The target was a bacterial Nudix hydrolase domain-containing protein.

Target sequence: MVSMEKRTRQYCHFCASPLENRHVQGRRRLYCPGCRTPIYENPVPAACVVLIDGHDQILLVKRRVPPKQGMWCLPGGFVECGETPEQAALRELREETGLTGRVNTLIGATTSPGTLYDSILLIGYLVSRYRGTARAGDDAAEVDFFDTGDLPPIAFESHLSFIRLYFSTLATESTPI

Starting binder sequence: MVLFRGTLEEAEAVAALINALDDDDDDEEAWNNPPRLKETGPGRYAVVLGRTDEPSPRAERVQERLRERFR

A model of the two together, with the target as the first chain:
Amino acid sequence: MVSMEKRTRQYCHFCASPLENRHVQGRRRLYCPGCRTPIYENPVPAACVVLIDGHDQILLVKRRVPPKQGMWCLPGGFVECGETPEQAALRELREETGLTGRVNTLIGATTSPGTLYDSILLIGYLVSRYRGTARAGDDAAEVDFFDTGDLPPIAFESHLSFIRLYFSTLATESTPI
Amino acid sequence: MVLFRGTLEEAEAVAALINALDDDDDDEEAWNNPPRLKETGPGRYAVVLGRTDEPSPRAERVQERLRERFR
Repeated sequence: MVSMEKRTRQYCHFCASPLENRHVQGRRRLYCPGCRTPIYENPVPAACVVLIDGHDQILLVKRRVPPKQGMWCLPGGFVECGETPEQAALRELREETGLTGRVNTLIGATTSPGTLYDSILLIGYLVSRYRGTARAGDDAAEVDFFDTGDLPPIAFESHLSFIRLYFSTLATESTPI
Repeated sequence: MVLFRGTLEEAEAVAALINALDDDDDDEEAWNNPPRLKETGPGRYAVVLGRTDEPSPRAERVQERLRERFR
């Protein structure tokens, strides 16, 4: 008996047909017989920002609601239809912190666990130029800058790995022009 | 450096003034040095500019403008 704790898709969201498991091209996939098509289970896209100043401090926001309420995380959120991941990262930065930023470069992309049924594709951007008024937005309790050597506990392992990846990049920059 | 202390409405007005002074597109000092609002008590806010207590030409210009406006 399949555990109901593993939230599986049971019905097609387009036609409501019960979904089937079929072996397609060497993989077991959900399939809708009503639509006659496989149903792909993709990670949910999200984007975040490692915003730094010229003194190697990183901007963090304190979470106002669960999960991890009261812990610090990178500004960011889900990518919505009609925007690029870069646009989503900068929109979330403005919404959460009041700051308008410019992306310097892509830090990377990774997957992390979401719910029991989904994973999150998280894309991280470095922002090294910004303006505006830094103030916690409606969905953040606080906003502040932290030294990379004195970070508070970070709510999500994926955010910590982007911070560490940036920190690793600084450690390898030994020959400025 | 704390440039102003007051209510939220007053602090927001000061931050808007700072940003309006920075609306010249070529003001490099404005980049990476935005005003920050920090809550210092219930209903009380500070407007902070810069990362240190040291004066800067930009902070001095802002303070001069604030003295003119709020005497």

All structures and effects on binding described here were computed predictions, not measurements.

## Candidate 1: N19L and A30V

In this binder, N19L with A30V was predicted to reduce binding. The binder's Asn19, in the first helix, had hydrogen-bonded to the target's Thr133, while Ala30, in a loop, only grazed the target's Tyr130 and Arg131. Leucine's side chain cannot make that bond, but the candidate had no reliable placement on the target, and neither change could be blamed alone. Both were dropped.

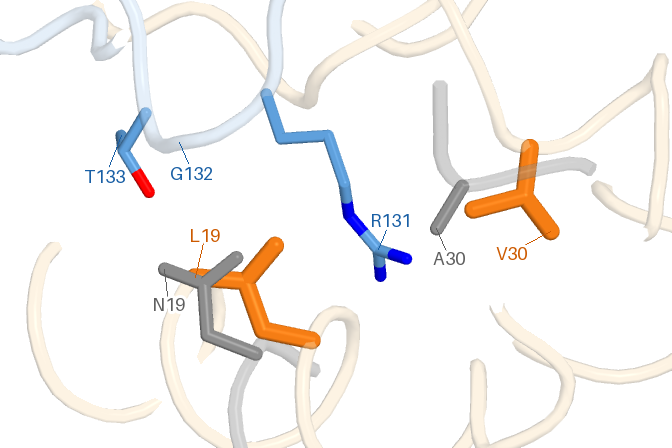
N19L and A30V near the target's Arg131, Gly132 and Thr133, with old side chains gray, new ones orange and target residues blue. Dashes in these pictures mark polar contacts in a single prediction; the description keeps to bonds found in a majority of the models.

## Candidate 2: E28P

In terms of predicted binding, E28P was neither a gain nor a loss relative to the running best, and it was not kept. The loop residue Glu28 gave up its salt bridge to the target's Arg129. The binder's Asp25 formed one with the target's Arg131, which may have compensated.

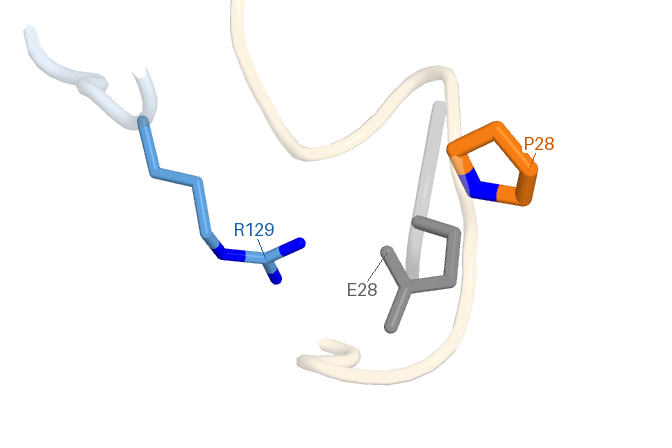
E28P beside the target's Arg129.

## Candidate 3: R36Y

Following R36Y, the complex showed impaired binding in the prediction, so arginine stayed. Arg36, on the binder's second strand, had rested against the target's Ala134 and Phe145. The new pose was uncertain, but a rigid ring may have fitted less well than arginine's flexible chain.

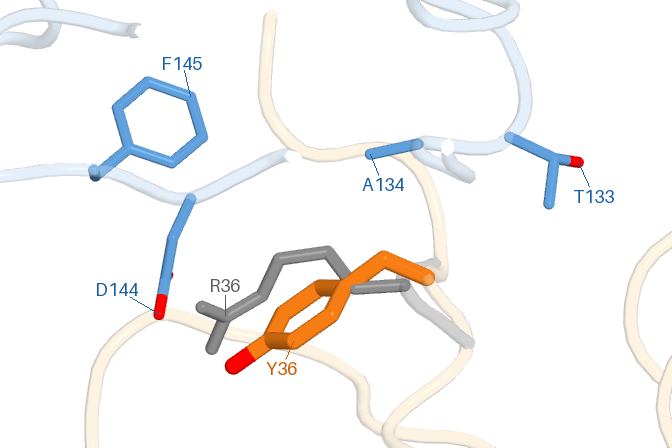
R36Y laid onto the earlier design's pose, near the target's Thr133, Ala134, Asp144 and Phe145.

## Candidate 4: N32H and P35V

Together, N32H and P35V reduced predicted binding and were discarded. In the binder's loop, Asn32 had hydrogen-bonded to the target's Ser128 and Tyr130, and Pro35 had made a backbone hydrogen bond with the target's Ala134. The candidate could not be placed with confidence, and losing either the compact amide or the rigid proline could have been responsible.

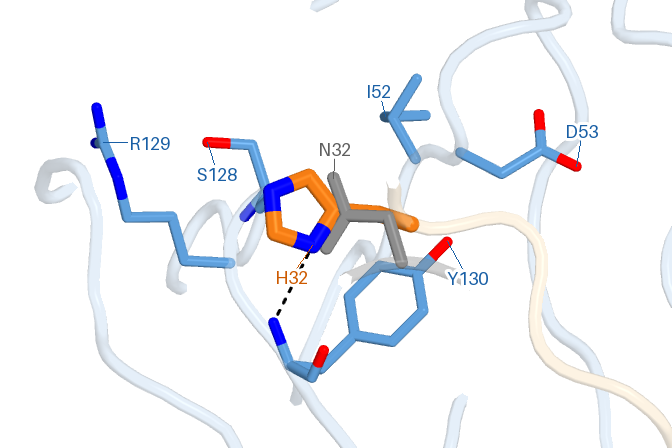
N32H among the target's Asp53, Ser128, Arg129 and Tyr130.

## Candidate 5: P35A

For predicted binding, P35A was a step backward from the running best, and the pose became doubtful. Alanine can make the same backbone bond to the target's Ala134, so proline's value may have lain in its ring, which restricts the loop's shape. Pro35 was retained.

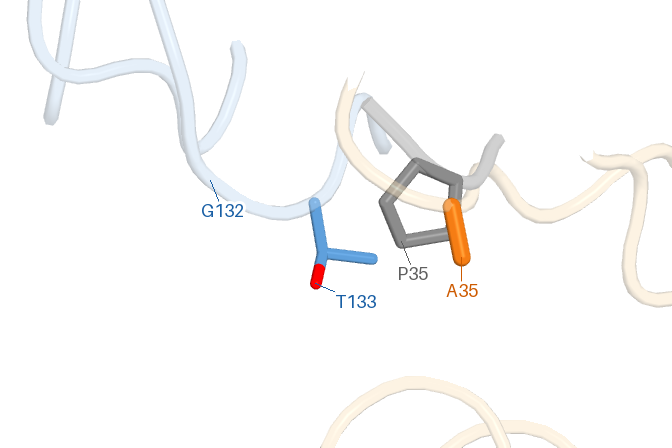
P35A laid onto the earlier design's pose, near the target's Gly132 and Thr133.

## Candidate 6: A15F

After A15F, the modelled complex showed impaired binding, and the change was set aside. Ala15, in the first helix, had sat against the target's Thr133. No dependable pose emerged, perhaps because a gap suited to a methyl group could not take a phenyl ring.

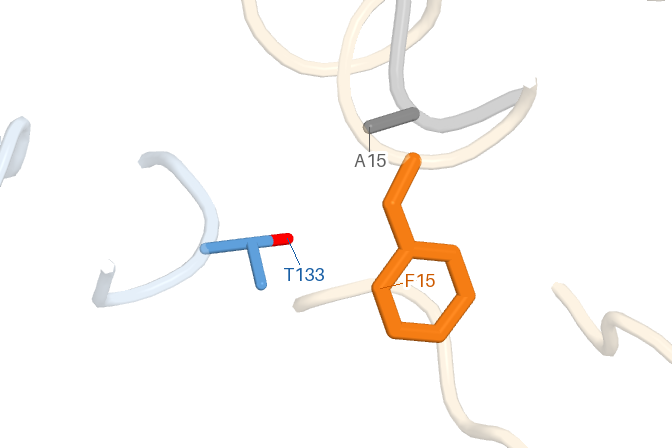
A15F beside the target's Thr133.

## Candidate 7: P34F

In this binder, P34F lowered predicted binding and was not adopted. The loop residue Pro34 had nestled against the target's Leu99 and Tyr130. Phenylalanine is also nonpolar but may have been too large, though the pose was too uncertain to show this.

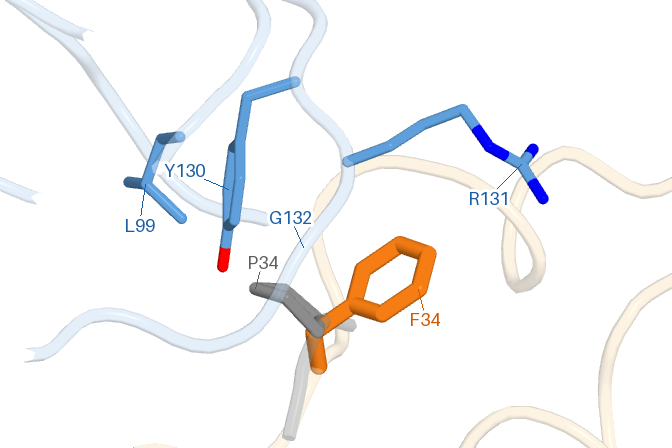
P34F near the target's Leu99, Tyr130, Arg131 and Gly132.

## Candidate 8: P34V

In terms of predicted binding, P34V was an improvement over the running best, and it was carried forward. Val34 kept proline's contacts with the target's Leu99 and Tyr130 and also reached Arg131 and Gly132. A compact, branched side chain apparently filled this patch more fully than proline, without phenylalanine's bulk.

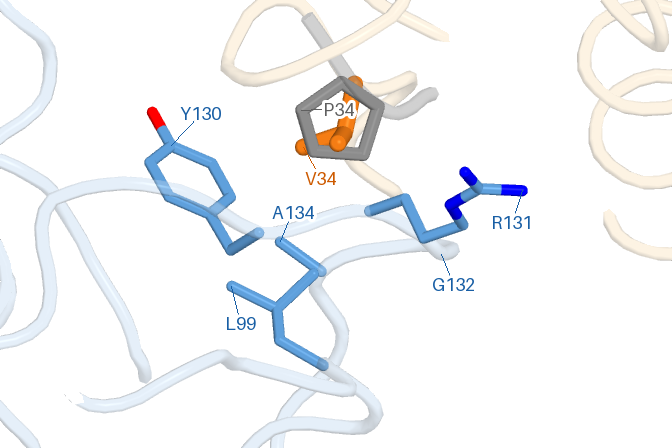
P34V among the target's Leu99, Tyr130, Arg131, Gly132 and Ala134.

## Candidate 9: N33D and S56T

Following N33D and S56T, the complex showed improved predicted binding, and both joined the running best. Neither loop position had held a steady contact before. Now Asp33 hydrogen-bonded to the target's His55, a plausible partner for a carboxylate, and Thr56 brushed the same residue. The binder's Arg51 also settled against His55, and its Asn32 gained a backbone bond with the target's Gly54. The credit could not be divided between the changes.

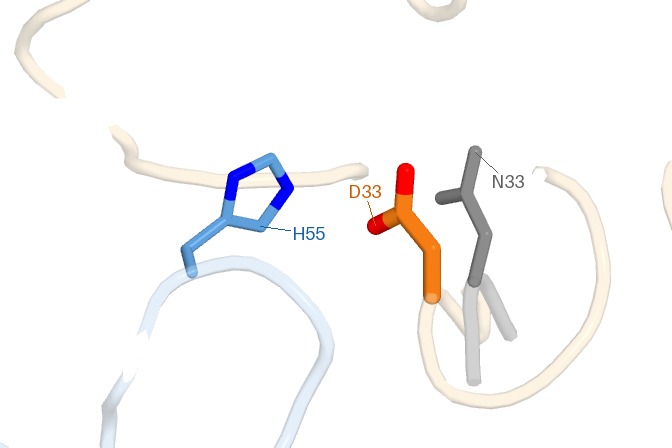
N33D beside the target's His55.

## Candidate 10: A20D

A20D was predicted to leave binding essentially unaltered and was not kept. Position 20, in the first helix, made no lasting target contact with either residue, so the added charge had no evident partner.

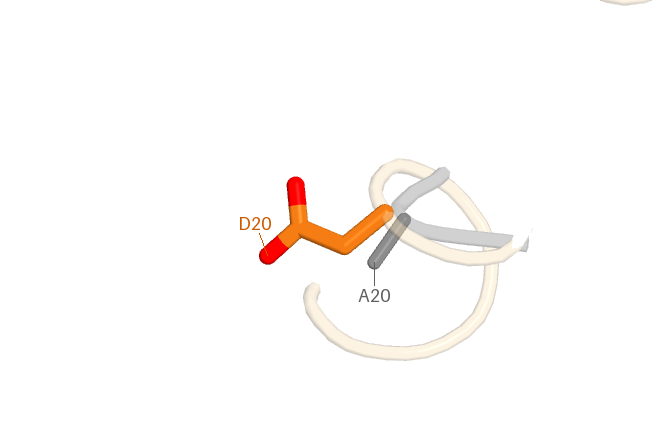
A20D, with no target residue close enough to be drawn.

## Candidate 11: D33I

For predicted binding, D33I was a large step backward from the running best, so Asp33 stayed. Isoleucine lay against the target's His55 but could not replace the hydrogen bond. The binder also lost the Glu28 salt bridge to Arg129, the Asn32 backbone bond with Gly54 and the Pro35 contact with Thr133. Aspartate therefore seemed to help seat the whole loop.

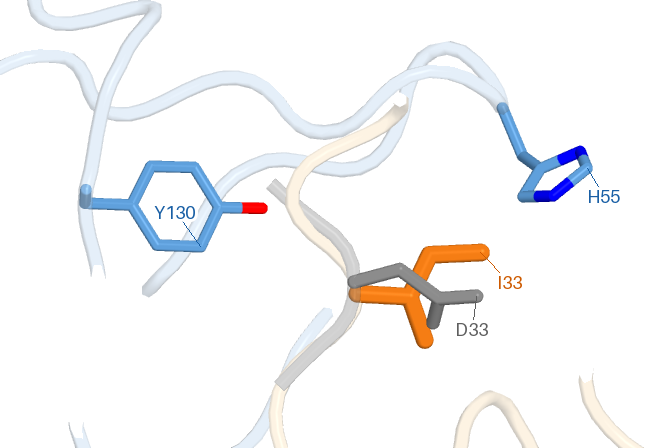
D33I near the target's His55 and Tyr130.

## Candidate 12: D33N and P35N

With D33N and P35N, the complex showed greatly impaired predicted binding, and both were rejected. Asp33 had bonded to the target's His55, and Pro35 had met its Thr133 and Ala134, but this candidate found no trustworthy pose. Removing the charge and the ring together may have unsettled the loop, though their shares were unknown.

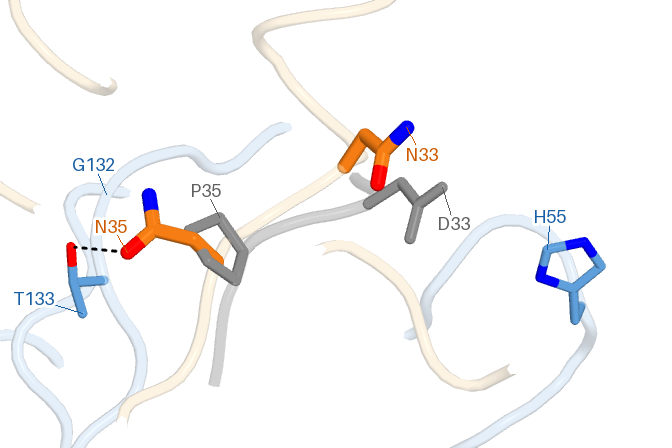
P35N and D33N near the target's His55, Gly132 and Thr133.

## Candidate 13: D22A

In this binder, D22A boosted predicted binding and entered the running best. Position 22, in the first helix, only skimmed the target's Arg131 before and after, so its own contacts did not explain the gain. Alanine favors helices more than aspartate does and may have steadied this one. Elsewhere, the binder's Lys38 leaned against the target's Asp144, and its Arg51 gained a hydrogen bond to the backbone of His55.

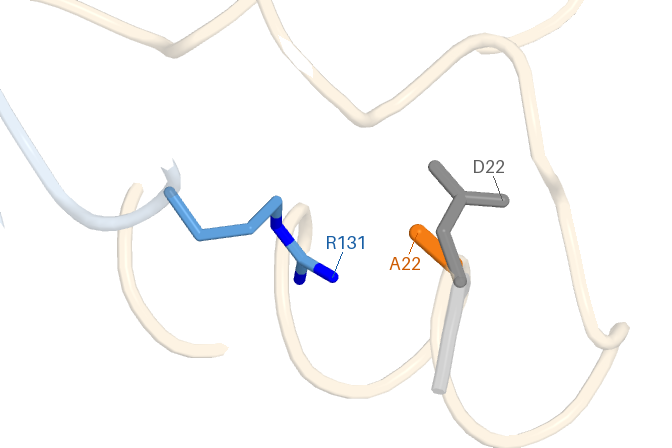
D22A beside the target's Arg131.

## Candidate 14: A30V and L37N

In predicted binding, A30V with L37N fell behind the running best, and neither was kept. Ala30 had rested on the target's Arg131, a contact that valine did not hold. On the second strand, Asn37 preserved leucine's backbone bond with the target's Ala134 and touched Thr133. The binder's Asn32 lost its backbone pairing with the target's Tyr130, suggesting a shifted loop, but either change could have caused that.

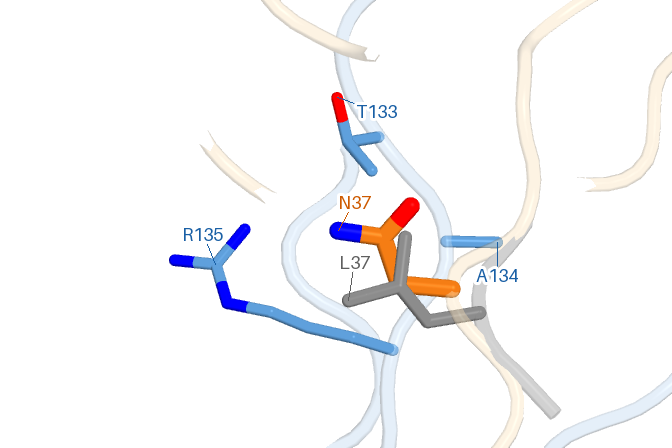
L37N near the target's Thr133, Ala134 and Arg135.

## Candidate 15: E64R

Following E64R, the complex showed much the same predicted binding, and Glu64 stayed. Neither residue at this second-helix position engaged the target steadily, which probably explained why reversing the charge mattered so little.

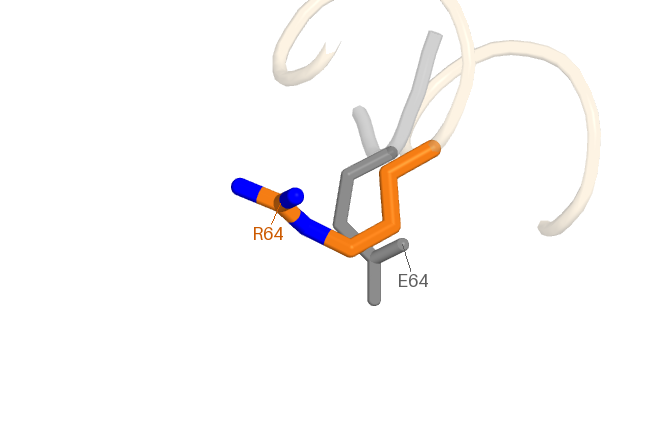
E64R, with no target residue close enough to be drawn.

## Candidate 16: P35A

Made on the current running best, P35A reduced predicted binding and was dropped. Ala35 kept the backbone bond with the target's Ala134 but lost proline's contact with Thr133. The binder's Asn19 lost hydrogen bonds to Arg131 and Gly132, and its Asn32 lost the one to Gly54. New contacts, including a salt bridge from the binder's Arg51 to the target's Asp53, evidently did not compensate. The ring appeared to supply both packing and loop shape.

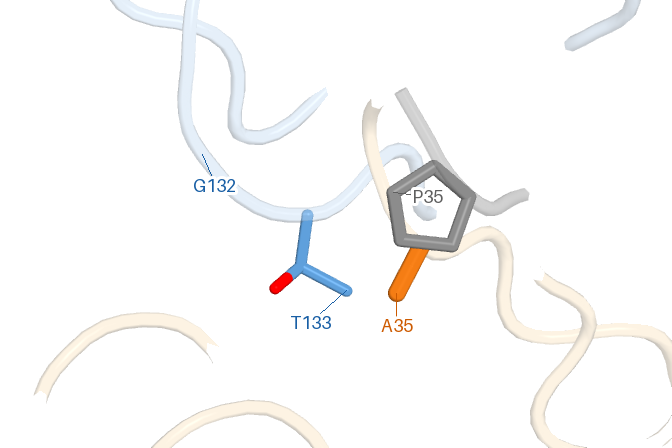
P35A near the target's Gly132 and Thr133.

## The resulting design

The best design overall carried D22A, N33D, P34V and S56T. Its predicted binding was far better than the starting binder's, and its interface was modelled with confidence.

Final binder sequence: MVLFRGTLEEAEAVAALINALADDDDDEEAWNDVPRLKETGPGRYAVVLGRTDEPTPRAERVQERLRERFR

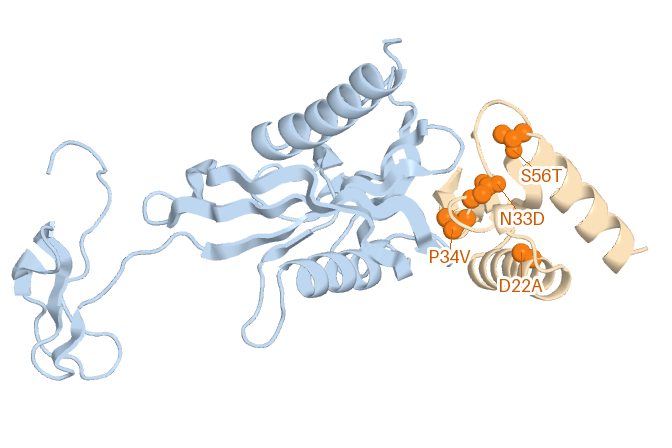
The whole final complex, with the target pale blue, the binder pale orange and side chains that differ from the start as orange spheres.

## What this target wants

The predictions favored a binder loop fitted closely against the target's Ser128 to Ala134 and anchored at its His55. In that loop, Asn32 supplied a network of hydrogen bonds, largely to the target's backbone, although it was never changed alone. Position 33 favored aspartate facing His55, position 34 a compact hydrophobic valine against Leu99 and Tyr130, and position 35 proline beside Thr133.

In the first helix, the predictions favored alanine at 15 and 22, while Asn19 offered hydrogen bonds to the target's Arg131 through Thr133. On the strand, they favored flexible Arg36, which lay against the target's Phe145 and paired with its Asp144. Other salt bridges ringed this core, though the one from the binder's Glu28 seemed replaceable.

The predictions argued against aromatic rings at binder positions 15, 34 and 36, a hydrophobic replacement for Asp33, and the loss of Pro35. Adding or reversing charge away from the interface, at 20 or 64, brought no predicted benefit.